The surface covered by the binder consisted of a short stretch of helix, an adjoining strand with an exposed backbone edge, and the loops beside them. It belonged to an Asp23/Gls24 family envelope stress response protein from Actinomycetota, and the binder was a nanobody of 125 residues.

Target sequence: MEGQASISSEVLARYAADAAREIDGVRGLVASQLYRHRGVRVSSEDGAVSIELHLDVDWGARFPELGRDVQQRVLEYLERMTGSRPAAVNVVIDSVGPSQ

Starting nanobody: AVQLQASGGGFVQPGGSLRLSCAASGFTSSIKIMGWFRQAPGKEREFVSAIISDMNLSYYADSVKGRFTISRDNSKNTVYLQMNSLRAEDTATYYCAAGLDEDNKLQRPSDADYWGQGTQVTVSS

Folding the sequences together gives this model.
């Protein structure tokens, strides 16, 4: 497979975002001009796809447990939907919800 | 014991970039989180960024989001801080820090178990 010819970055970003939203403690994803694809940055180097997710998380979330859950869910979902696993799934905690 | 060696500081014009490195040595298997703080003259040491050592989970101070990126090598013993779009207010001594407890988010100076020597970053026209 020559890079991402079969699946676009926008589709990969949508799948990754959908998977991340299923994890308890994830309030949503944080989009910006740098992460236009639903708070997800998709990159490729020599056919190796990396996914970087920018999350808004619950107040009091346990970052290591949340991070592992998101990474596993995204890996499993992308493999199921696209037939291959990304080389990396990186998590950025971009914001934390109110303590209310 | 753990030793942290920070490097990569320098003098740069506004809008420029620098990449800091922090190499850990000694009993590094005990390190659960690494990160960066900075201290400008006359100010308190403040949080910049952190990354959890056994996973690529990272977070940033509001003042540097979108401009700075923390990363680590495959060995988990070296972390980097890529600083883009540098501004005069980024001028500070940058300190690498390490924590032994991943539930300790390394967001306050008191959260750090180990400190490296600082590396100076100066942003001036």
């Amino acid at each position: 497979m020559e890079g991402q010819a079969s699946i676009s970055s926008e589709v990969l970003a949508r799948y990754a975002a959908d998977a991340a939203r299923e994890i308890d403690g994830v309030r949503g994803l944080v989009a910006s001009q740098l992460y236009r694809h639903r708070g997800v940055r998709v990159s490729s180097e020599d056919g190796a796809v990396s996914i970087e997710l920018h999350l808004d998380v619950d107040w009091g979330a346990r970052f290591p447990e949340l991070g592992r859950d998101v990474q596993q869910r995204v890996l499993e979902y992308l493999e199921r939907m696209t037939g291959s696993r990304p080389a990396a799934v990186n998590v950025v905690i971009d914001s934390v919800g109110p303590s209310q | 014991a753990v030793q942290l060696q920070a490097s990569g500081g320098g003098f740069v014009q506004p809008g420029g970039s620098l990449r800091l490195s922090c190499a850990a040595s000694g009993f590094t298997s005990s390190i659960k989180i690494m990160g960066w703080f900075r201290q400008a003259p006359g100010k308190e040491r403040e949080f910049v960024s952190a990354i959890i050592s056994d996973m690529n989970l990272s977070y940033y101070a509001d003042s540097v989001k979108g401009r700075f990126t923390i990363s680590r090598d495959n060995s988990k013993n070296t972390v980097y801080l890529q600083m883009n779009s540098l501004r005069a207010e980024d001028t500070a001594t940058y300190y690498c820090a390490a924590g032994l407890d991943e539930d300790n988010k390394l967001q306050r100076p008191s959260d750090a178990d180990y400190w490296g020597q600082g590396t100076q970053v100066t942003v001036s026209s």

Every structure and effect on binding here came from a prediction model, so each is a plausible guess and none was measured. Numbering runs sequentially along each chain and follows no antibody scheme.

At the start, the binder's CDR2 loop paired its backbone with target strand residues V91 and I93, while its side chains reached the helix. CDR3 met target R62, F63 and P64. From the framework, Y60 rested on target V92 and K65 hydrogen-bonded to the backbone of target D94. Each step changed the best design so far, called the parent sequence. Replaced residues always belong to the binder, and the partners they touched belong to the target.

The first step was S58E+K105R. S58 had paired its backbone with V91 and I93, and K105 had rested against F63. With these replacements in place, predicted binding was far weaker than for the parent sequence. The variant had no reliable placement on the target, so neither replacement could be singled out.

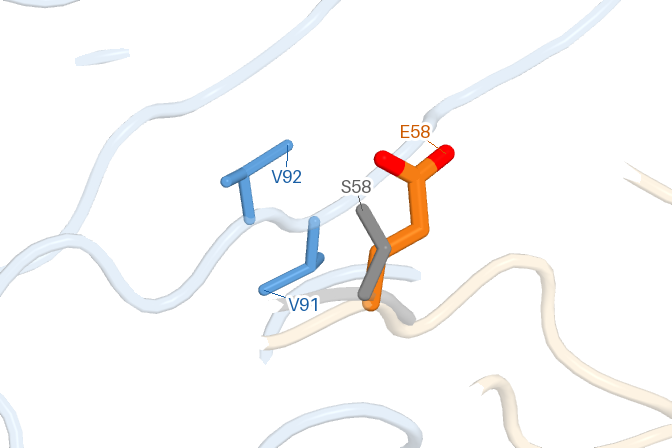
S58E beside target V91 and V92, with the old side chain gray, the new one orange and the target residues blue. Dashes in these pictures mark polar contacts in a single prediction; the discussion ignores those that don't recur across predictions.

Next came S53V+D54G+K105G. S53 had no lasting contact, D54 grazed R68, and K105 lay on F63. Next to the parent sequence, this variant was predicted to bind far worse. No dependable complex emerged. Glycine removes a side chain and frees the backbone, which may have loosened both loops.

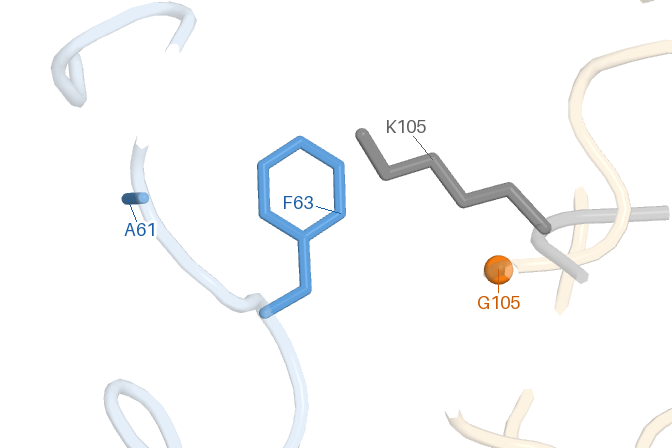
K105G near target A61 and F63.

In D103Q+K105Q, the old aspartate had formed a salt bridge with R62, and the lysine had leaned on F63. With this pair, the parent sequence was outperformed as a predicted binder, and both replacements were carried forward. Q103 hydrogen-bonded to R62, while Q105 stayed against F63 and added a hydrogen bond to its backbone. Binder M55 also gained contact with Q71, and binder L57 with G67. An amide that could both pack and bond plausibly suited the start of the helix, although the two glutamines were not tested separately.

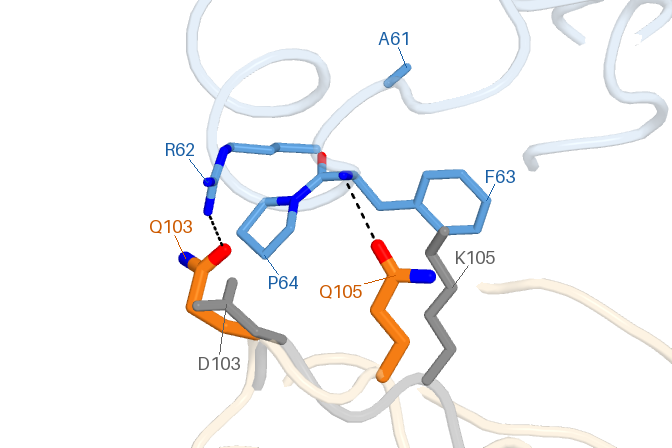
K105Q and D103Q with target A61, R62, F63 and P64.

The following step was L57N+Q105Y+Q107Y. L57 had sat among F63, G67 and V91, Q105 had bonded to the F63 backbone, and Q107 had brushed F63. Once these replacements were made, the modelled interaction was severely undermined. The binder could not be placed with confidence. A polar residue in a greasy site and the loss of the amide at 105 were both possible causes.

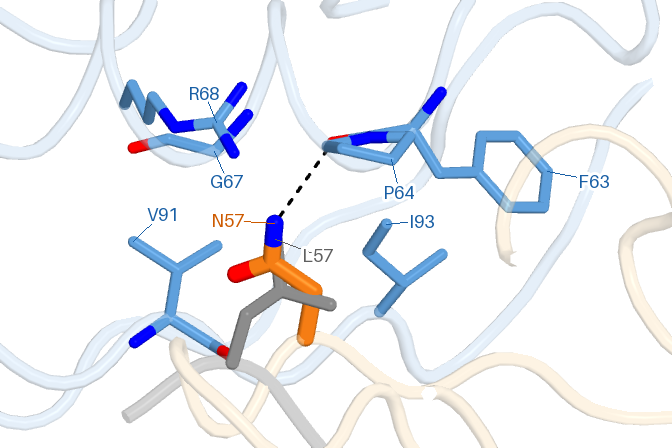
L57N among target F63, P64, G67, V91 and I93.

Before M55Y+Q103M, M55 had lain along G67, R68 and Q71, and Q103 had hydrogen-bonded to R62. The prediction, in short, was worse binding. Y55 rested on R68 and bonded to it, its backbone bonded to Q71, and binder L57 reached I93. M103 lay against P64 and E65. These gains apparently failed to repay the lost bond to R62 or the methionine's fit along the helix.

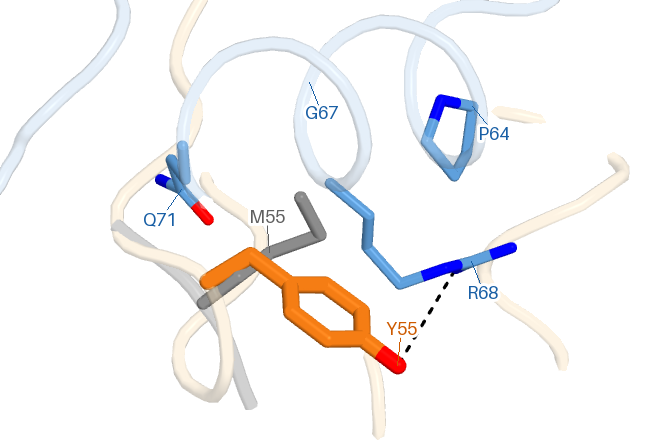
M55Y beside target P64, G67, R68 and Q71.

L57W+S58N changed the leucine lodged against F63, G67 and V91 and the serine paired with the target strand. With both in place, computed binding was far weaker than for the parent sequence. No trustworthy arrangement was found. Tryptophan may have been too large for the space between helix and strand, and asparagine is generally a poor strand former.

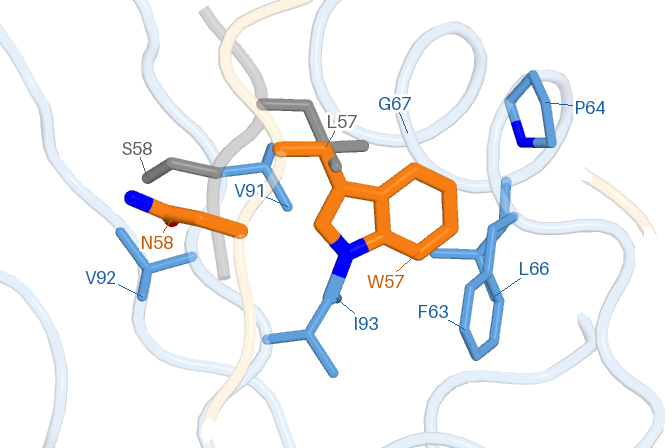
L57W and S58N with target F63, G67, V91, V92 and I93.

Then came S58T+Y59F+Q103V. S58 had paired with V91 and I93, Y59 had covered F63 and I93, and Q103 had bonded to R62. Compared with the parent sequence, the variant was expected to bind far worse. It lacked a credible docked structure. Valine could not supply the glutamine's hydrogen bond, but the missing tyrosine hydroxyl might also have mattered.

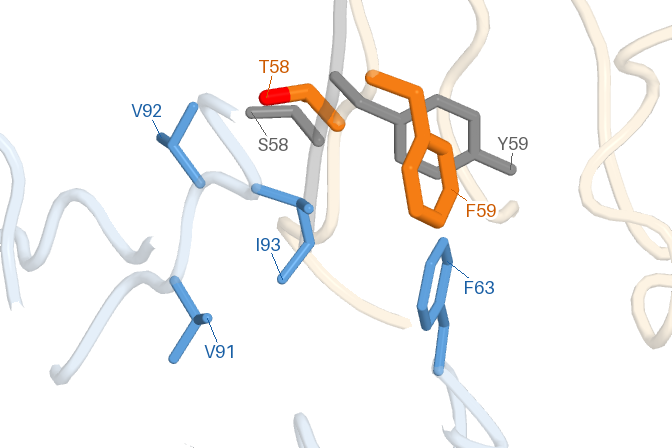
S58T and Y59F beside target F63, V91, V92 and I93.

In E102Y+Q103E, the old glutamate had touched P64 and formed a salt bridge with R68, while Q103 had bonded to R62. After these replacements, the predicted interaction was about as strong as before, and the parent sequence was retained. Y102 kept the P64 contact and hydrogen-bonded to R68, and E103 made a salt bridge with R62. Binder M55 exchanged its packing against Q71 for a backbone hydrogen bond. In effect, a charge pair moved from one target arginine to the other, which may have been an even trade.

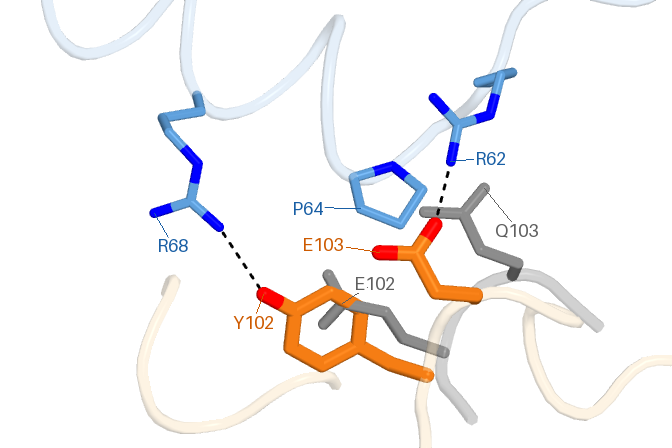
E102Y and Q103E with target R62, P64 and R68.

The next step was M55A+E102M+Q107L. M55 had followed the helix at G67, R68 and Q71, E102 had engaged P64 and R68, and Q107 had only skimmed F63. In brief, much worse binding was predicted. The complex was too uncertain to inspect, though losing helix packing and a salt bridge together could account for the result.

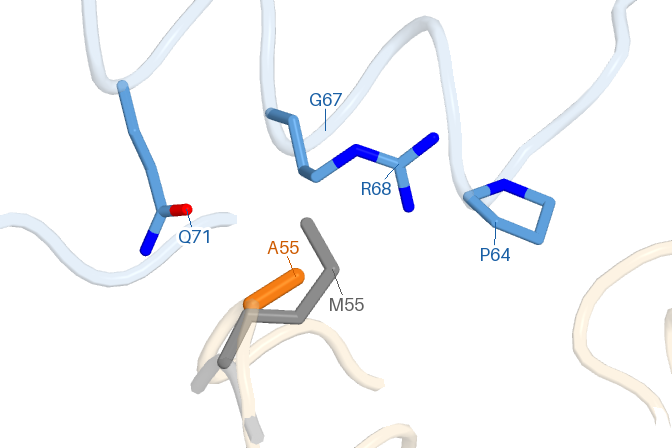
M55A near target P64, G67, R68 and Q71.

S58V+E102I altered the serine paired with V91 and I93 and the glutamate that met P64 and R68. With these in place, modelled binding was weaker than for the parent sequence. V58 preserved the backbone pairing and added contact with V92. I102 still touched P64 but had no salt bridge, and binder M55 lost its contact with Q71. Leaving R68 without a polar partner at 102 perhaps cost more than the valine gained.

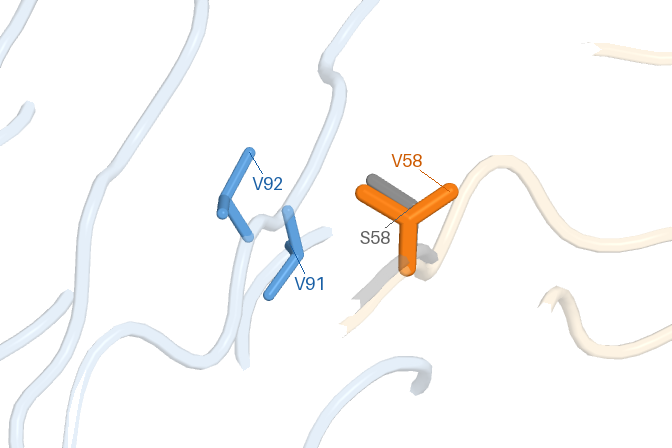
S58V beside target V91 and V92.

N56P+L57I+S58T changed a continuous run of CDR2. N56 had touched and hydrogen-bonded to N90 while pairing with the V91 backbone, L57 had contacted F63, G67 and V91, and S58 had paired with V91 and I93. Next to the parent sequence, this variant was predicted to bind far better, and it became the new parent.

P56 stayed against N90 and paired with V91, and its backbone now bonded to Q71. I57 lay on P64, G67 and V91, T58 kept the strand pairing, and binder M55 left G67. Proline restricts the backbone, and the beta-branched isoleucine and threonine favor an extended chain, so together they may have held the segment in its binding shape.

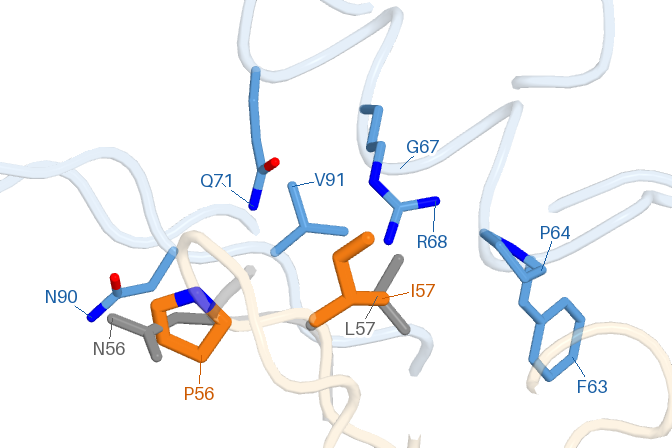
L57I and N56P among target P64, G67, Q71, N90 and V91.

Before M55Q+I57L, M55 had rested on Q71 and L75, with a backbone bond to Q71, and I57 had touched P64, G67 and V91. If this pair went ahead, the parent sequence was expected to be by far the better binder. The variant found no convincing position. Glutamine probably suited the greasy L75 less well, and leucine gave up beta branching.

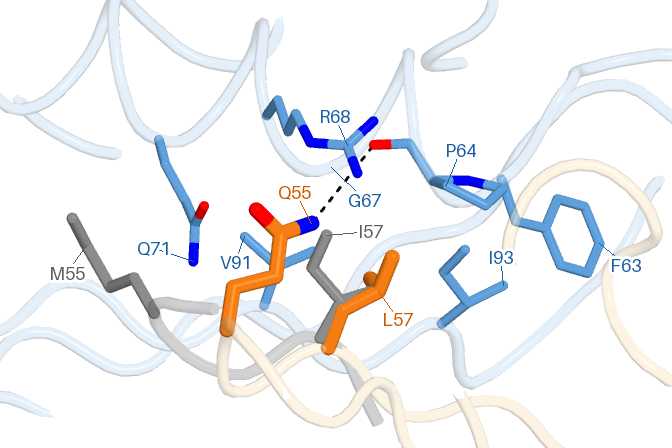
I57L and M55Q with target P64, G67, Q71 and V91.

I57M+Q105V replaced the same isoleucine along with the glutamine that lay on F63 and P64 and bonded to the F63 backbone. Once it was made, the computed interaction was badly undermined. No contacts could be read reliably. Methionine is more flexible than isoleucine and valine has no side-chain hydrogen bond to offer, so either could have contributed.

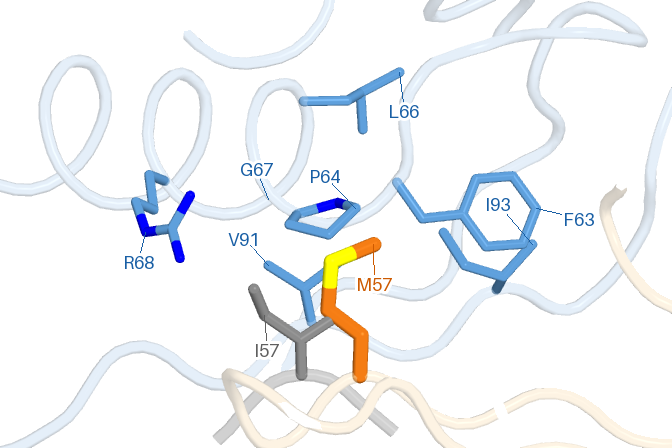
I57M among target F63, P64, G67, V91 and I93.

In I52E+P56S+Q105W, I52 had touched P64, P56 had met Q71, N90 and V91, and Q105 had engaged F63 and P64. The short verdict was a prediction of far worse binding. The mode of binding was left unresolved. A charge beside the target proline, a looser backbone and a bulky indole were all plausible liabilities.

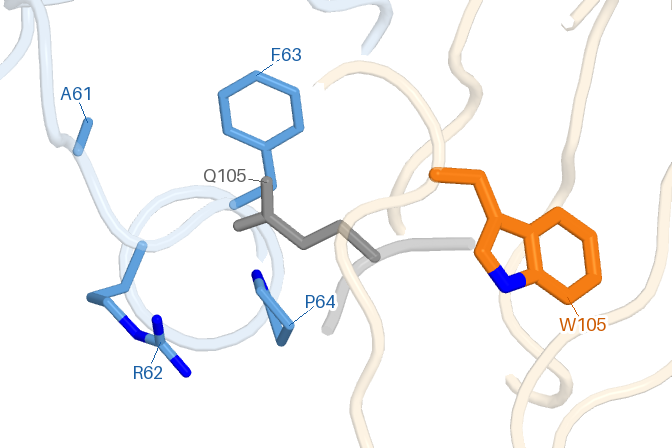
Q105W near target A61, R62, F63 and P64, with the variant laid onto the parent's pose.

I57L+Y59L changed the isoleucine against P64, G67 and V91 and the tyrosine against F63 and I93. With both leucines in place, predicted binding was far weaker than for the parent sequence. No firm placement resulted. The positions remained hydrophobic, which suggested that side-chain shape mattered on this patch.

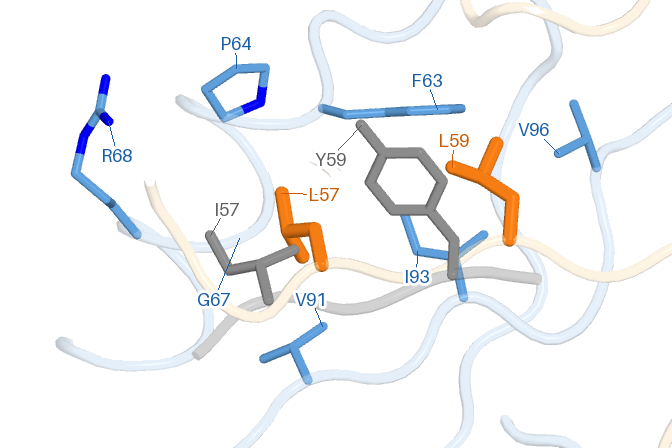
I57L and Y59L with target F63, P64, G67, V91 and I93.

Next was D54G+P56N. In the parent sequence, D54 formed a salt bridge with R68, and P56 contacted Q71, N90 and V91. Beside that parent, the variant was modelled as binding far worse. G54 made no lasting contact. N56 bonded to N90 and kept the V91 pairing but lacked the backbone bond to Q71. Both replacements added backbone freedom, a likely cost for a segment that pairs with a strand.

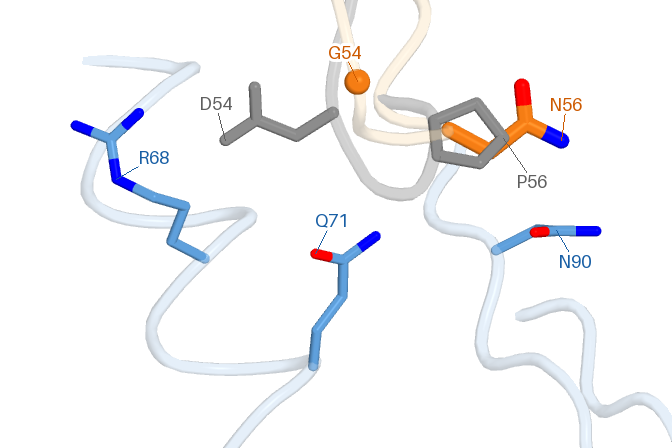
P56N and D54G near target R68, Q71 and N90.

D54R+N104K replaced the aspartate paired with R68 and an asparagine that had no regular target partner. With this pair, the parent sequence was outperformed in predicted binding, and both replacements were kept. Neither R54 nor K104 held a steady contact, so the contacts did not explain the gain. The salt bridge from position 54 appeared dispensable, at least in this combination.

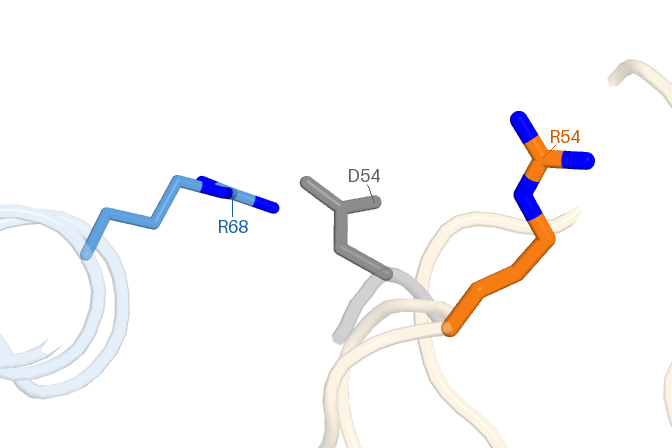
D54R beside target R68.

Before I52M+S53N, I52 had rested on P64 and S53 had just reached R68. Once these replacements were made, the predicted interaction was greatly weakened. M52 still touched P64 and N53 still grazed R68, but binder I57 lost P64 while binder M55 gained A88. The loop may have shifted, although such modest changes hardly explained so large a loss.

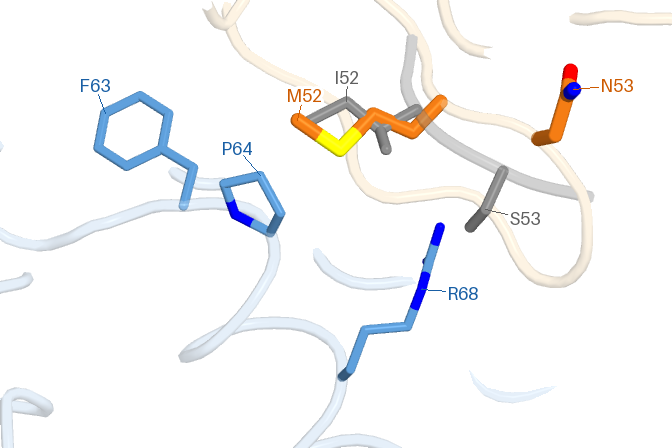
I52M and S53N with target F63, P64 and R68.

P56N+I57L+T58S restored the starting residues of the strand-pairing segment. P56 had met Q71, N90 and V91, I57 had touched P64, G67, V91 and I93, and T58 had paired with V91 and I93. In short, far worse binding was expected. The backbone pairing survived and N56 bonded to N90, but the bond from position 56 to Q71 disappeared, and L57 traded P64 and I93 for F63. Binder M55 slid from L75 and V89 to G67 and R68, and binder Q103 exchanged a hydrogen bond to E65 for contact with P64. This supported the idea that the proline, isoleucine and threonine jointly set how the loop was seated.

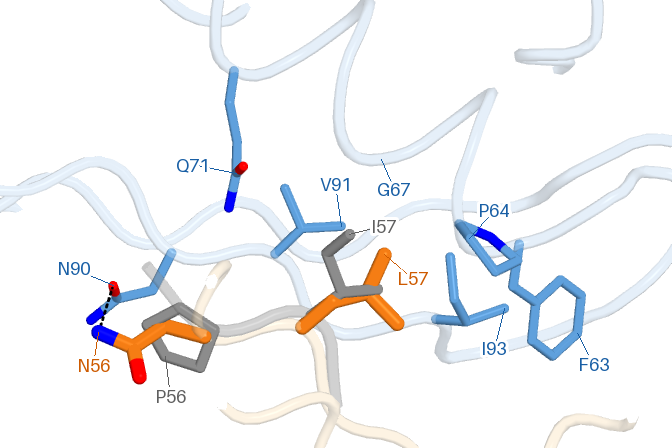
I57L and P56N among target F63, P64, Q71, N90, V91 and I93.

The best design overall carried D54R+N56P+L57I+S58T+D103Q+N104K+K105Q. It was predicted to bind far better than the starting nanobody, and its interface was modelled with confidence.

Final sequence: AVQLQASGGGFVQPGGSLRLSCAASGFTSSIKIMGWFRQAPGKEREFVSAIISRMPITYYADSVKGRFTISRDNSKNTVYLQMNSLRAEDTATYYCAAGLDEQKQLQRPSDADYWGQGTQVTVSS

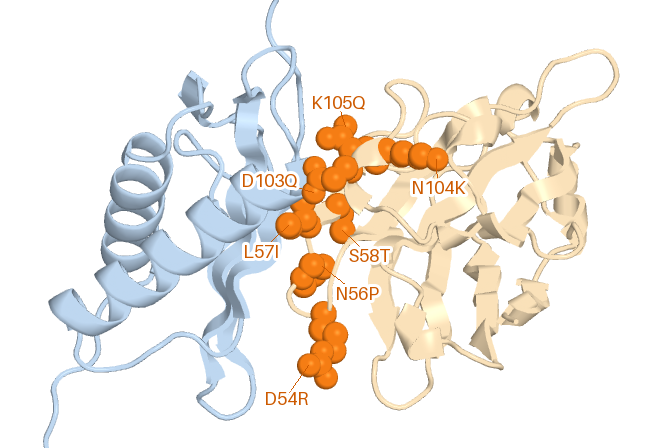
The whole final complex, with the target pale blue, the binder pale orange and the side chains that differ from the start as orange spheres.

Above all, the predictions favored a CDR2 that paired its backbone with target V91 and I93, best supplied by proline, isoleucine and threonine together at binder positions 56 to 58. Around this segment they favored hydrophobic side chains of particular shapes: I52 on target P64, M55 on Q71, L75 and V89, and Y59 on F63 and I93. Framework Y60 and K65 kept their contacts with target V92 and D94 but were never varied. In CDR3, polar residues fared best, with a partner for target R68 at 102, a hydrogen-bonding side chain near R62 and E65 at 103, and glutamine against F63 at 105.

The predictions disfavored variants that put glycine in the loops, placed polar, bulky or flexible residues at binder position 57, replaced I52, M55 or Y59, or put purely hydrophobic side chains at 102, 103 or 105. Because replacements always came in groups, these preferences were better established for the combinations than for any single residue.